User: The target is a DUF4177 domain-containing protein from Brevibacillus: MEKAIVFYKTRGKDQDEINQRQQTINEFISKKGWQLSKVVHDLEEFNGELLSGDYQYSVLYNTTDIRDFMERTHVYIINIRQGMKIYSAFLNMDITPAHLRKKFGVKLSTNNEDQRKN

The starting minibinder is: SEIERILEESEAEGKVLEEEAEQYDEDDPEDELLALAQQNAVLENMFDRVARITGGNFEVLVRAFERFRNR

Predicted complex (target, then binder):
């Protein structure tokens, strides 16, 4: 079962807003059939988890969870380097920058896994 | 350096879009898609410019970006 790491901000949100975000993420991950491995609410902690290499997917509630352009770009770069994809549960879509992968020749490990087993 | 200049320009463009996006309704999926598309256009242009200079070397991008963030 493939594992997902989750990030969304809770600062400035009341408990109803937090519960709604968590429910949206739970439903999204359930539809995908992934394991919800961890939820973090601090960006530095999230970046550390991304670098651990323990996950196949990262899931945000929405793009506004990482509003600063350079911080968001950093998360994207880490995800791509780790062979991960990034999703928005609110938009229900893959938000990984496909252009980054194509321009830099970086590919997610999907169809060449057998090369190393031989 | 030319890569640092590209990153500076992209950061400035990104900040303008961040400020404009404050007017969007984050509970409206059409507004969120528009904000995402606008920010991704800046991101993709930045990646194109860096890829051209580096010959598509991902590690050079990663290191330059890390230095830029930590300055």
């Amino acid at each position: 079962m493939e594992k997902a790491i989750v990030f969304y901000k809770t600062r400035g949100k009341d408990q109803d807003e937090i519960n709604q975000r968590q429910q949206t993420i739970n439903e999204f991950i359930s539809k995908k059939g992934w394991q919800l491995s961890k939820v973090v609410h601090d960006l530095e902690e999230f970046n550390g988890e991304l670098l651990s290499g323990d996950y196949q997917y990262s899931v945000l509630y929405n793009t506004t969870d990482i509003r600063d352009f350079m911080e968001r770009t950093h998360v994207y770069i880490i995800n791509i380097r780790q062979g991960m994809k990034i999703y928005s549960a609110f938009l229900n879509m893959d938000i990984t920058p496909a252009h980054l992968r194509k321009k830099f020749g970086v590919k997610l490990s999907t169809n060449n896994e057998d090369q190393r087993k031989n | 350096s030319e890569i640092e200049r590209i990153l500076e320009e992209s950061e400035a463009e990104g900040k303008v879009l961040e400020e404009e996006a404050e007017q969007y309704d984050e509970d409206d999926p059409e507004d969120e898609l528009l904000a995402l598309a606008q920010q991704n256009a800046v991101l993709e242009n930045m990646f194109d410019r860096v890829a051209r200079i580096t010959g598509g070397n991902f590690e050079v991008l990663v290191r330059a970006f890390e230095r830029f963030r930590n300055r």

Where do they meet?

Expert: The binder's second and third helices cover a largely hydrophobic target surface, including Phe69, Ile77, Leu100 and Phe104, bordered by Arg72, Arg81 and Lys103. Its first helix lies beside target Phe69 and Met70. All structures and outcomes here are computed, without experimental confirmation.

User: Which direction does binding move with E18V, E44S and D48T?

Expert: Predicted binding stays about flat, so the start remains the working design. In helix 1, Val18 loses a hydrogen bond to target Phe69's backbone but removes a like charge near target Asp68, possibly an even trade. In helix 2, Ser44 still touches target His99, while Thr48 gives up bonds to target His99 and Lys103.

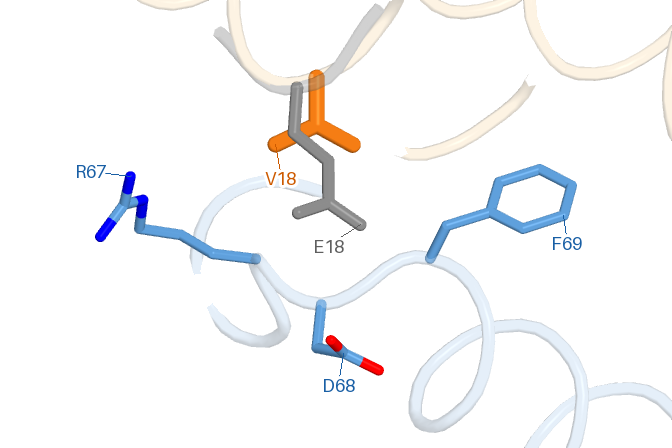
E18V, old side chain gray and new orange, beside target Arg67, Asp68 and Phe69 in blue. These views use one predicted model apiece and draw its polar contacts as dashes; the text goes by what most predictions agree on, which may be fewer bonds.

User: Hypothetically, would L43N, E44P and L61Y make binding worse or better?

Expert: Far worse, by prediction. Asn43 hydrogen-bonds to target Thr73 but loses leucine's packing against target Tyr76 and Pro97, and Pro44 may distort helix 2. Either could outweigh the new contacts from Tyr61, in helix 3, to target His74 and Ile77.

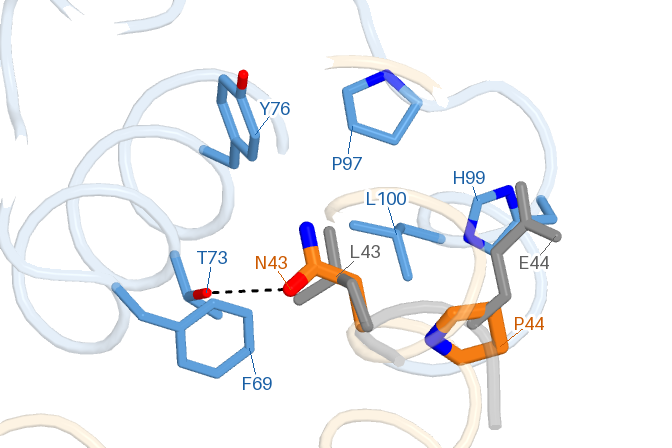
L43N and E44P near target Phe69, Thr73, Tyr76 and His99.

User: Were the binder to carry E11L and D27E, how would it fare?

Expert: Likely on par with the working design, which stays. Leu11 touches target Phe69 as well as Met70, and the loop's Glu27 forms a salt bridge with target Arg21, without evident benefit.

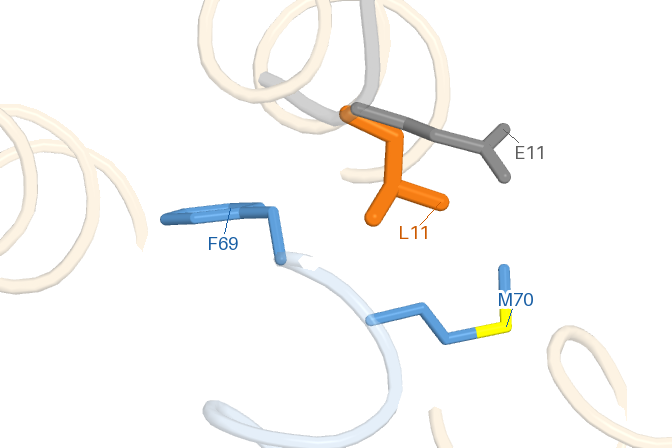
E11L beside target Phe69 and Met70.

User: Do Q39E and N40S make the binder stickier?

Expert: Yes, stickier in the prediction, and this variant becomes the working design. In helix 2, Glu39 turns a hydrogen bond with target Arg72 into a salt bridge and also hydrogen-bonds to target Tyr76. Ser40 only grazes target His99. Charge pairing is a plausible cause, though neither substitution is tested alone.

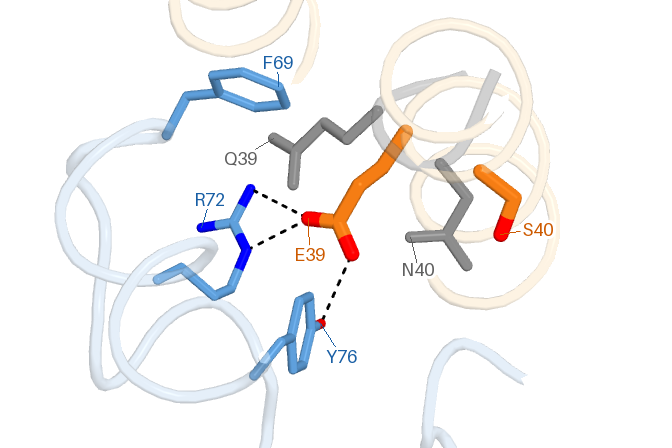
Q39E and N40S near target Phe69, Arg72 and Tyr76.

User: What is the expected affinity change with L7F, S10A and E11Q?

Expert: An increase is expected, and all three join the working design. Contacts don't explain it: like their predecessors, Phe7 and Ala10 only brush target Met70 and Phe69 respectively, and Gln11 rests against that methionine. Alanine might stabilize helix 1.

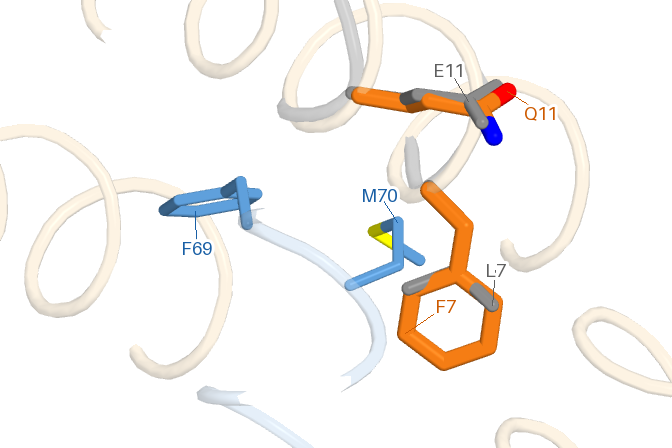
E11Q and L7F beside target Phe69 and Met70.

User: Which way does binding move with F58Y and R69Y?

Expert: Downward, by prediction. In helix 3, Phe58 nestles among target Ile80, Arg81, Leu100, Phe104 and Val106, whereas Tyr58 meets only target Phe104 and Leu108. Its hydroxyl may suit that greasy pocket poorly. Tyr69 packs more widely but loses arginine's hydrogen bond to target His74.

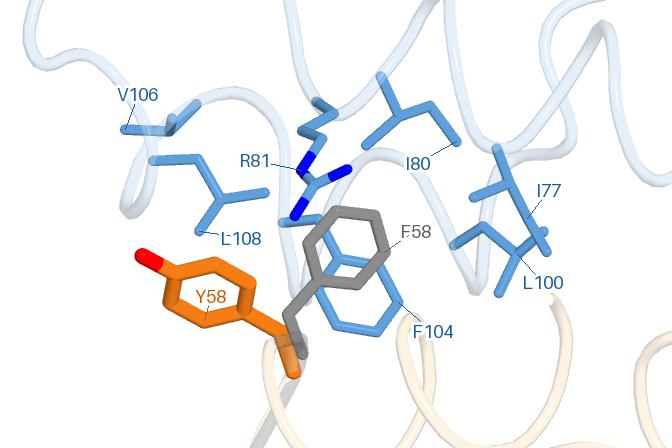
F58Y among target Ile80, Arg81, Leu100, Phe104 and Leu108.

User: Would S1D, A10S and S40N make binding worse or better?

Expert: Far worse, as modelled, and the contacts offer little explanation. Binder positions 1 and 40 have no steady target partner before or after, and position 10 still skims target Phe69. Two substitutions undo adopted changes, so Ala10 or Ser40 may matter indirectly.

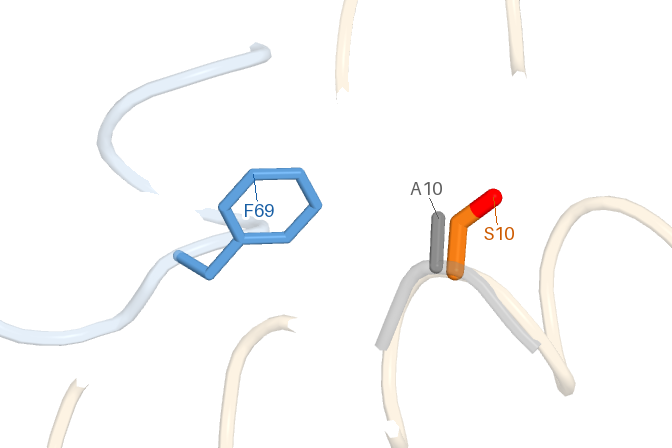
A10S beside target Phe69.

User: How would a variant carrying L43D and A51I fare?

Expert: Likely far worse than the working design. The binder cannot be placed reliably, so its new contacts are unknown. Leu43 normally lies against target Phe69, Thr73 and Tyr76, where burying a charge is probably costly. Isoleucine may also crowd target Lys103 and Phe104, where helix 2's small Ala51 fits.

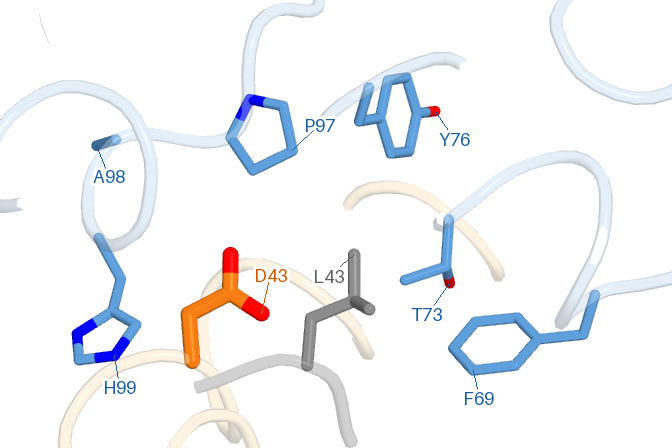
L43D with target Phe69, Thr73 and Tyr76.

User: Do G14V and E32G make the binder stickier?

Expert: No, less sticky, by prediction. Val14 in helix 1 makes fuller contact with target Phe69, but Gly32 loses glutamate's packing against target Asn62, Phe90 and Leu91. Glycine may also loosen the start of helix 2.

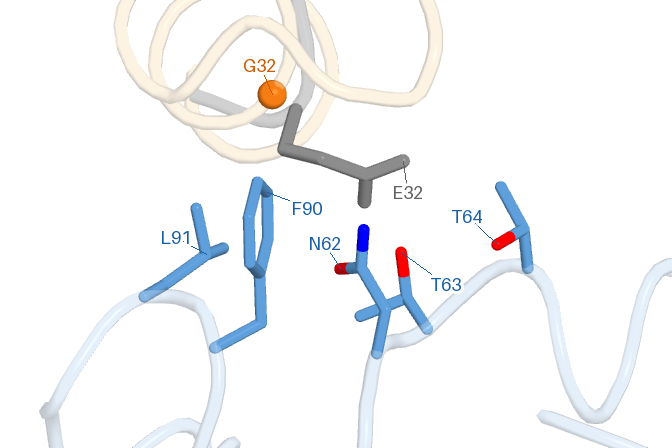
E32G near target Asn62, Phe90 and Leu91.

User: What affinity change is expected from E26P, E39N and S40D?

Expert: A predicted decrease. Pro26 removes a loop salt bridge to target Arg21, and Asn39 touches target Phe69 instead of bonding to Arg72 and Tyr76. Asp40 hardly reaches target His99. The lost charge pairs plausibly account for the decline.

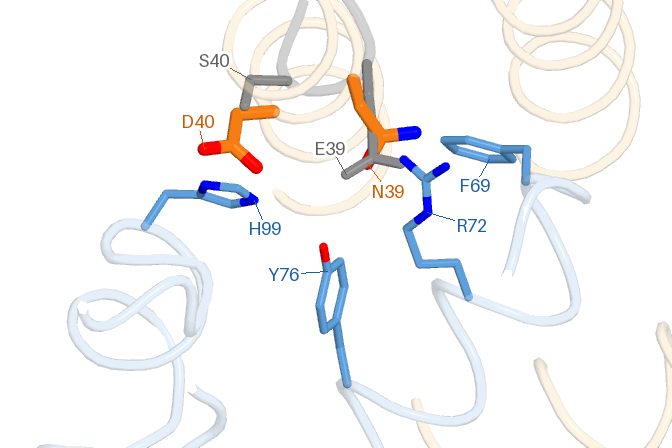
E39N and S40D near target Phe69, Arg72, Tyr76 and His99.

User: Where does binding go with F58Y, F65P and R69E?

Expert: Sharply downward in the prediction. Tyr58 leaves the pocket for target Lys103, and Glu69 lets go of target His74. Pro65 keeps that histidine but loses phenylalanine's contacts with target Met70, Thr73 and Ile77, and probably disrupts helix 3.

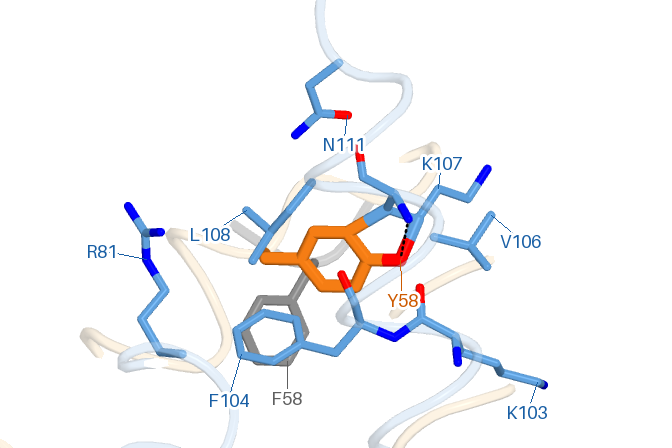
F58Y near target Arg81, Lys103, Phe104 and Val106.

User: Hypothetically, would D48N and T54E be worse or better for binding?

Expert: Worse, as computed. Asn48 loses the salt bridge to target Lys103, and Glu54, late in helix 2, loses a faint contact with target Phe104. The earlier Thr48 variant loses that bridge too and holds level, so the cause is unclear.

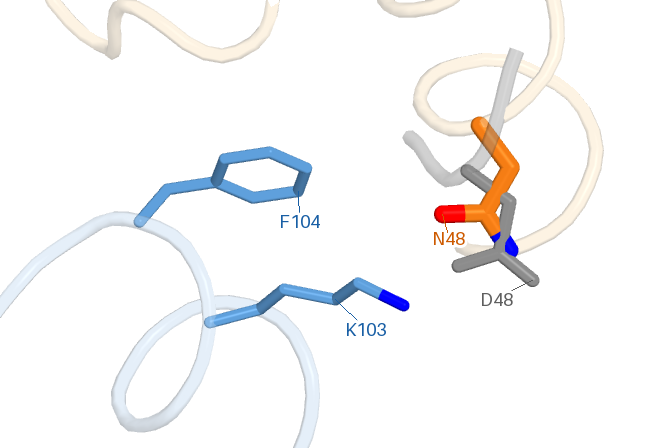
D48N beside target Lys103 and Phe104.

User: Were the binder to carry L33A and A51Q, how would it compare?

Expert: Likely worse than the working design. Early in helix 2, Ala33 seems too short to replace leucine against target Leu91 and Met93. Gln51 retains alanine's partners, target Lys103 and Phe104, though perhaps less comfortably.

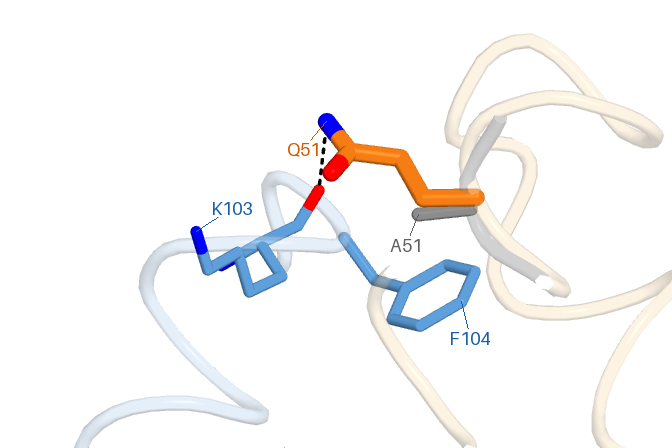
A51Q beside target Lys103 and Phe104.

User: Is the binder stickier with G14V, E32R and A51F?

Expert: No, it is predicted to be far less sticky. Val14 again meets target Phe69, but Arg32 keeps only target Phe90, and Phe51 exchanges target Phe104 for Leu100. Reversed charge at 32 and bulk at 51 could both unseat helix 2.

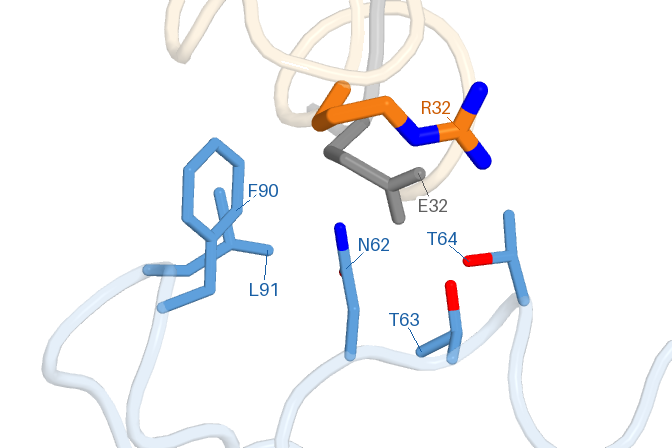
E32R near target Asn62, Phe90 and Leu91.

User: What is the expected affinity change for E39Y, E44Y and D48W?

Expert: A decrease is expected. Tyr39 hydrogen-bonds to target Thr73, and Tyr44 extends beyond target His99 to Pro97 and Leu100. However, Tyr39 and Trp48 forfeit the salt bridges to target Arg72 and Lys103, suggesting that aromatic packing poorly replaces charge pairing here.

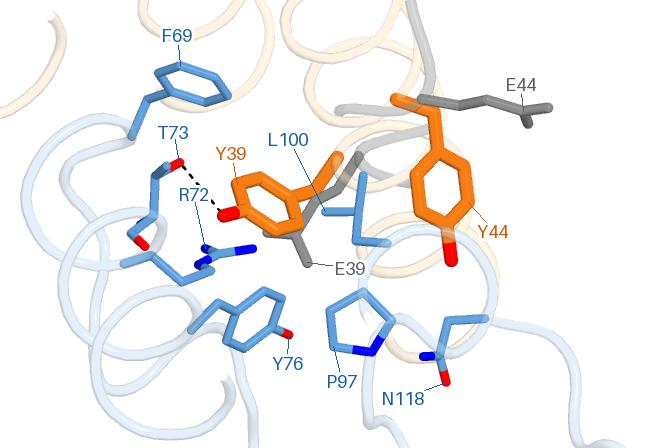
E39Y and E44Y near target Arg72, Thr73, Tyr76, Pro97 and Leu100.

User: Which direction does binding take with L33A and L43M?

Expert: Downward, as modelled. Met43 keeps leucine's partners and adds target Pro97, but Ala33 again withdraws from target Leu91 and Met93, and binder Glu39 loses target Tyr76. Both Ala33 variants decline, which implicates that substitution without isolating it.

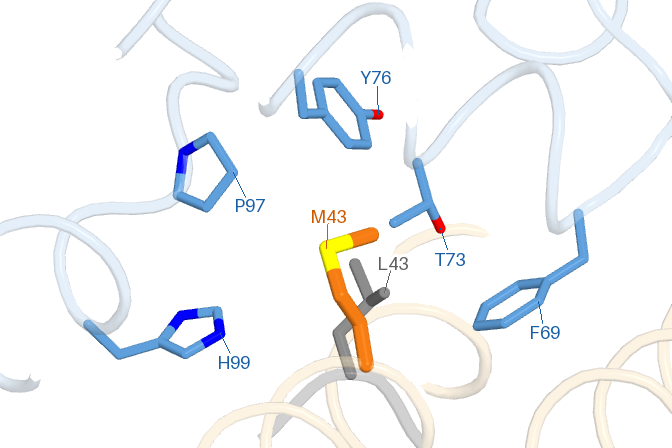
L43M among target Phe69, Thr73, Tyr76 and Pro97.

User: Would F47I, F58L and E66A make binding worse or better?

Expert: Neither, by prediction, so the working design stays. Leu58 keeps only target Arg81, and Ala66 in helix 3 loses a hydrogen bond to target His74. In helix 2, Ile47 gives up target Ile77, keeps Leu100 and gains His99, Lys103 and Phe104, perhaps compensating.

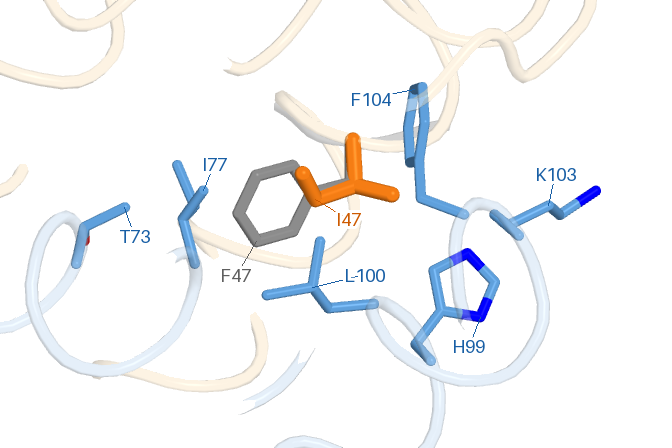
F47I among target Ile77, His99, Leu100, Lys103 and Phe104.

User: How would the binder fare with K15R, E30D and A51G?

Expert: Likely worse than the working design. Binder positions 15 and 30 make no lasting target contact in either form. Gly51 loses alanine's packing against target Lys103 and Phe104 and may weaken the helix, making it the likeliest cause.

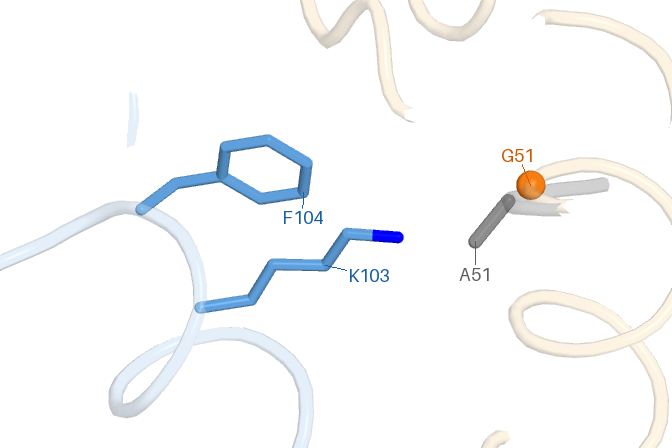
A51G beside target Lys103 and Phe104.

User: Do E18H, D27Y and F68D make the binder stickier?

Expert: No, far less sticky in the prediction. His18 still touches target Arg67 but loses the salt bridge to it and the backbone hydrogen bond to target Phe69. Tyr27 trades a salt bridge with target Arg21 for a hydrogen bond to target Glu17. Asp68, in helix 3, loses phenylalanine's packing against target Met70. Since the Val18 variant holds level, the other substitutions may matter more.

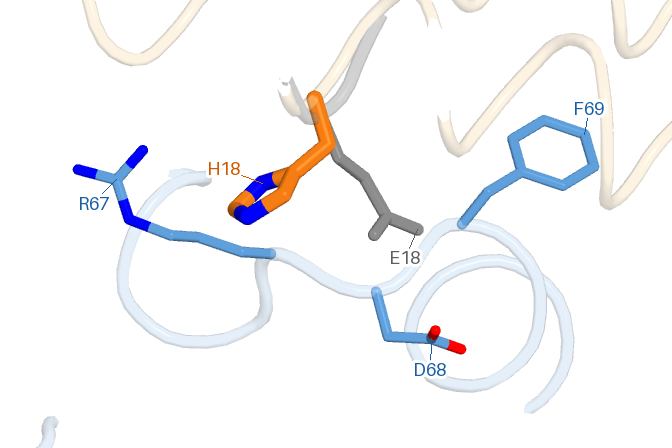
E18H beside target Arg67, Asp68 and Phe69.

User: Which design comes out best overall?

Expert: The one carrying L7F, S10A, E11Q, Q39E and N40S, with a confidently modelled interface and far better predicted binding than the start: SEIERIFEEAQAEGKVLEEEAEQYDEDDPEDELLALAQESAVLENMFDRVARITGGNFEVLVRAFERFRNR

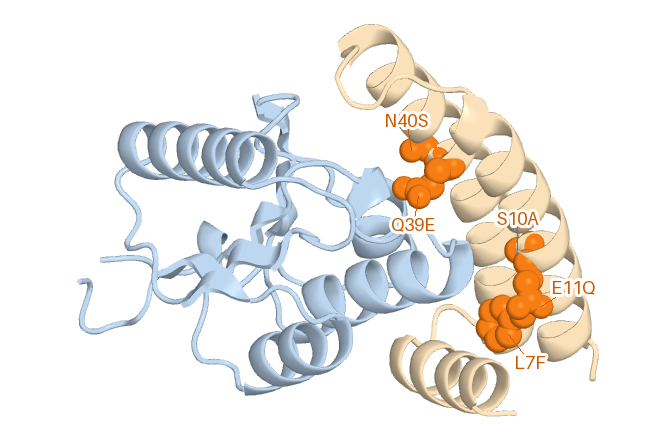
The final complex, with the target pale blue, the binder pale orange and side chains that differ from the start as orange spheres.

User: What does this target want from a binder?

Expert: The predictions favor a hydrophobic core with acidic edges, though individual roles are inferred from grouped substitutions. The core places Leu33 on target Leu91 and Met93, Leu43 on target Phe69 and Tyr76, and small Ala51 against target Lys103 and Phe104. Binder Phe47 and Phe58 flank target Leu100, with isoleucine and leucine tolerated together there, while binder Phe65 and Phe68 cover target Met70.

At the edges, they favor Glu39 facing target Arg72 and Tyr76, Glu32 against target Asn62 and Phe90, and loop acids at 26 and 27 near target Arg21. Binder Phe7, Ala10, Gln11 and Ser40 accompany the predicted gains for unclear reasons.

They disfavor proline within the contacting helices, asparagine or aspartate at 43, tyrosine at 58, shortening Leu33, removing the acid at 32 or 39, and making Ala51 either larger or smaller.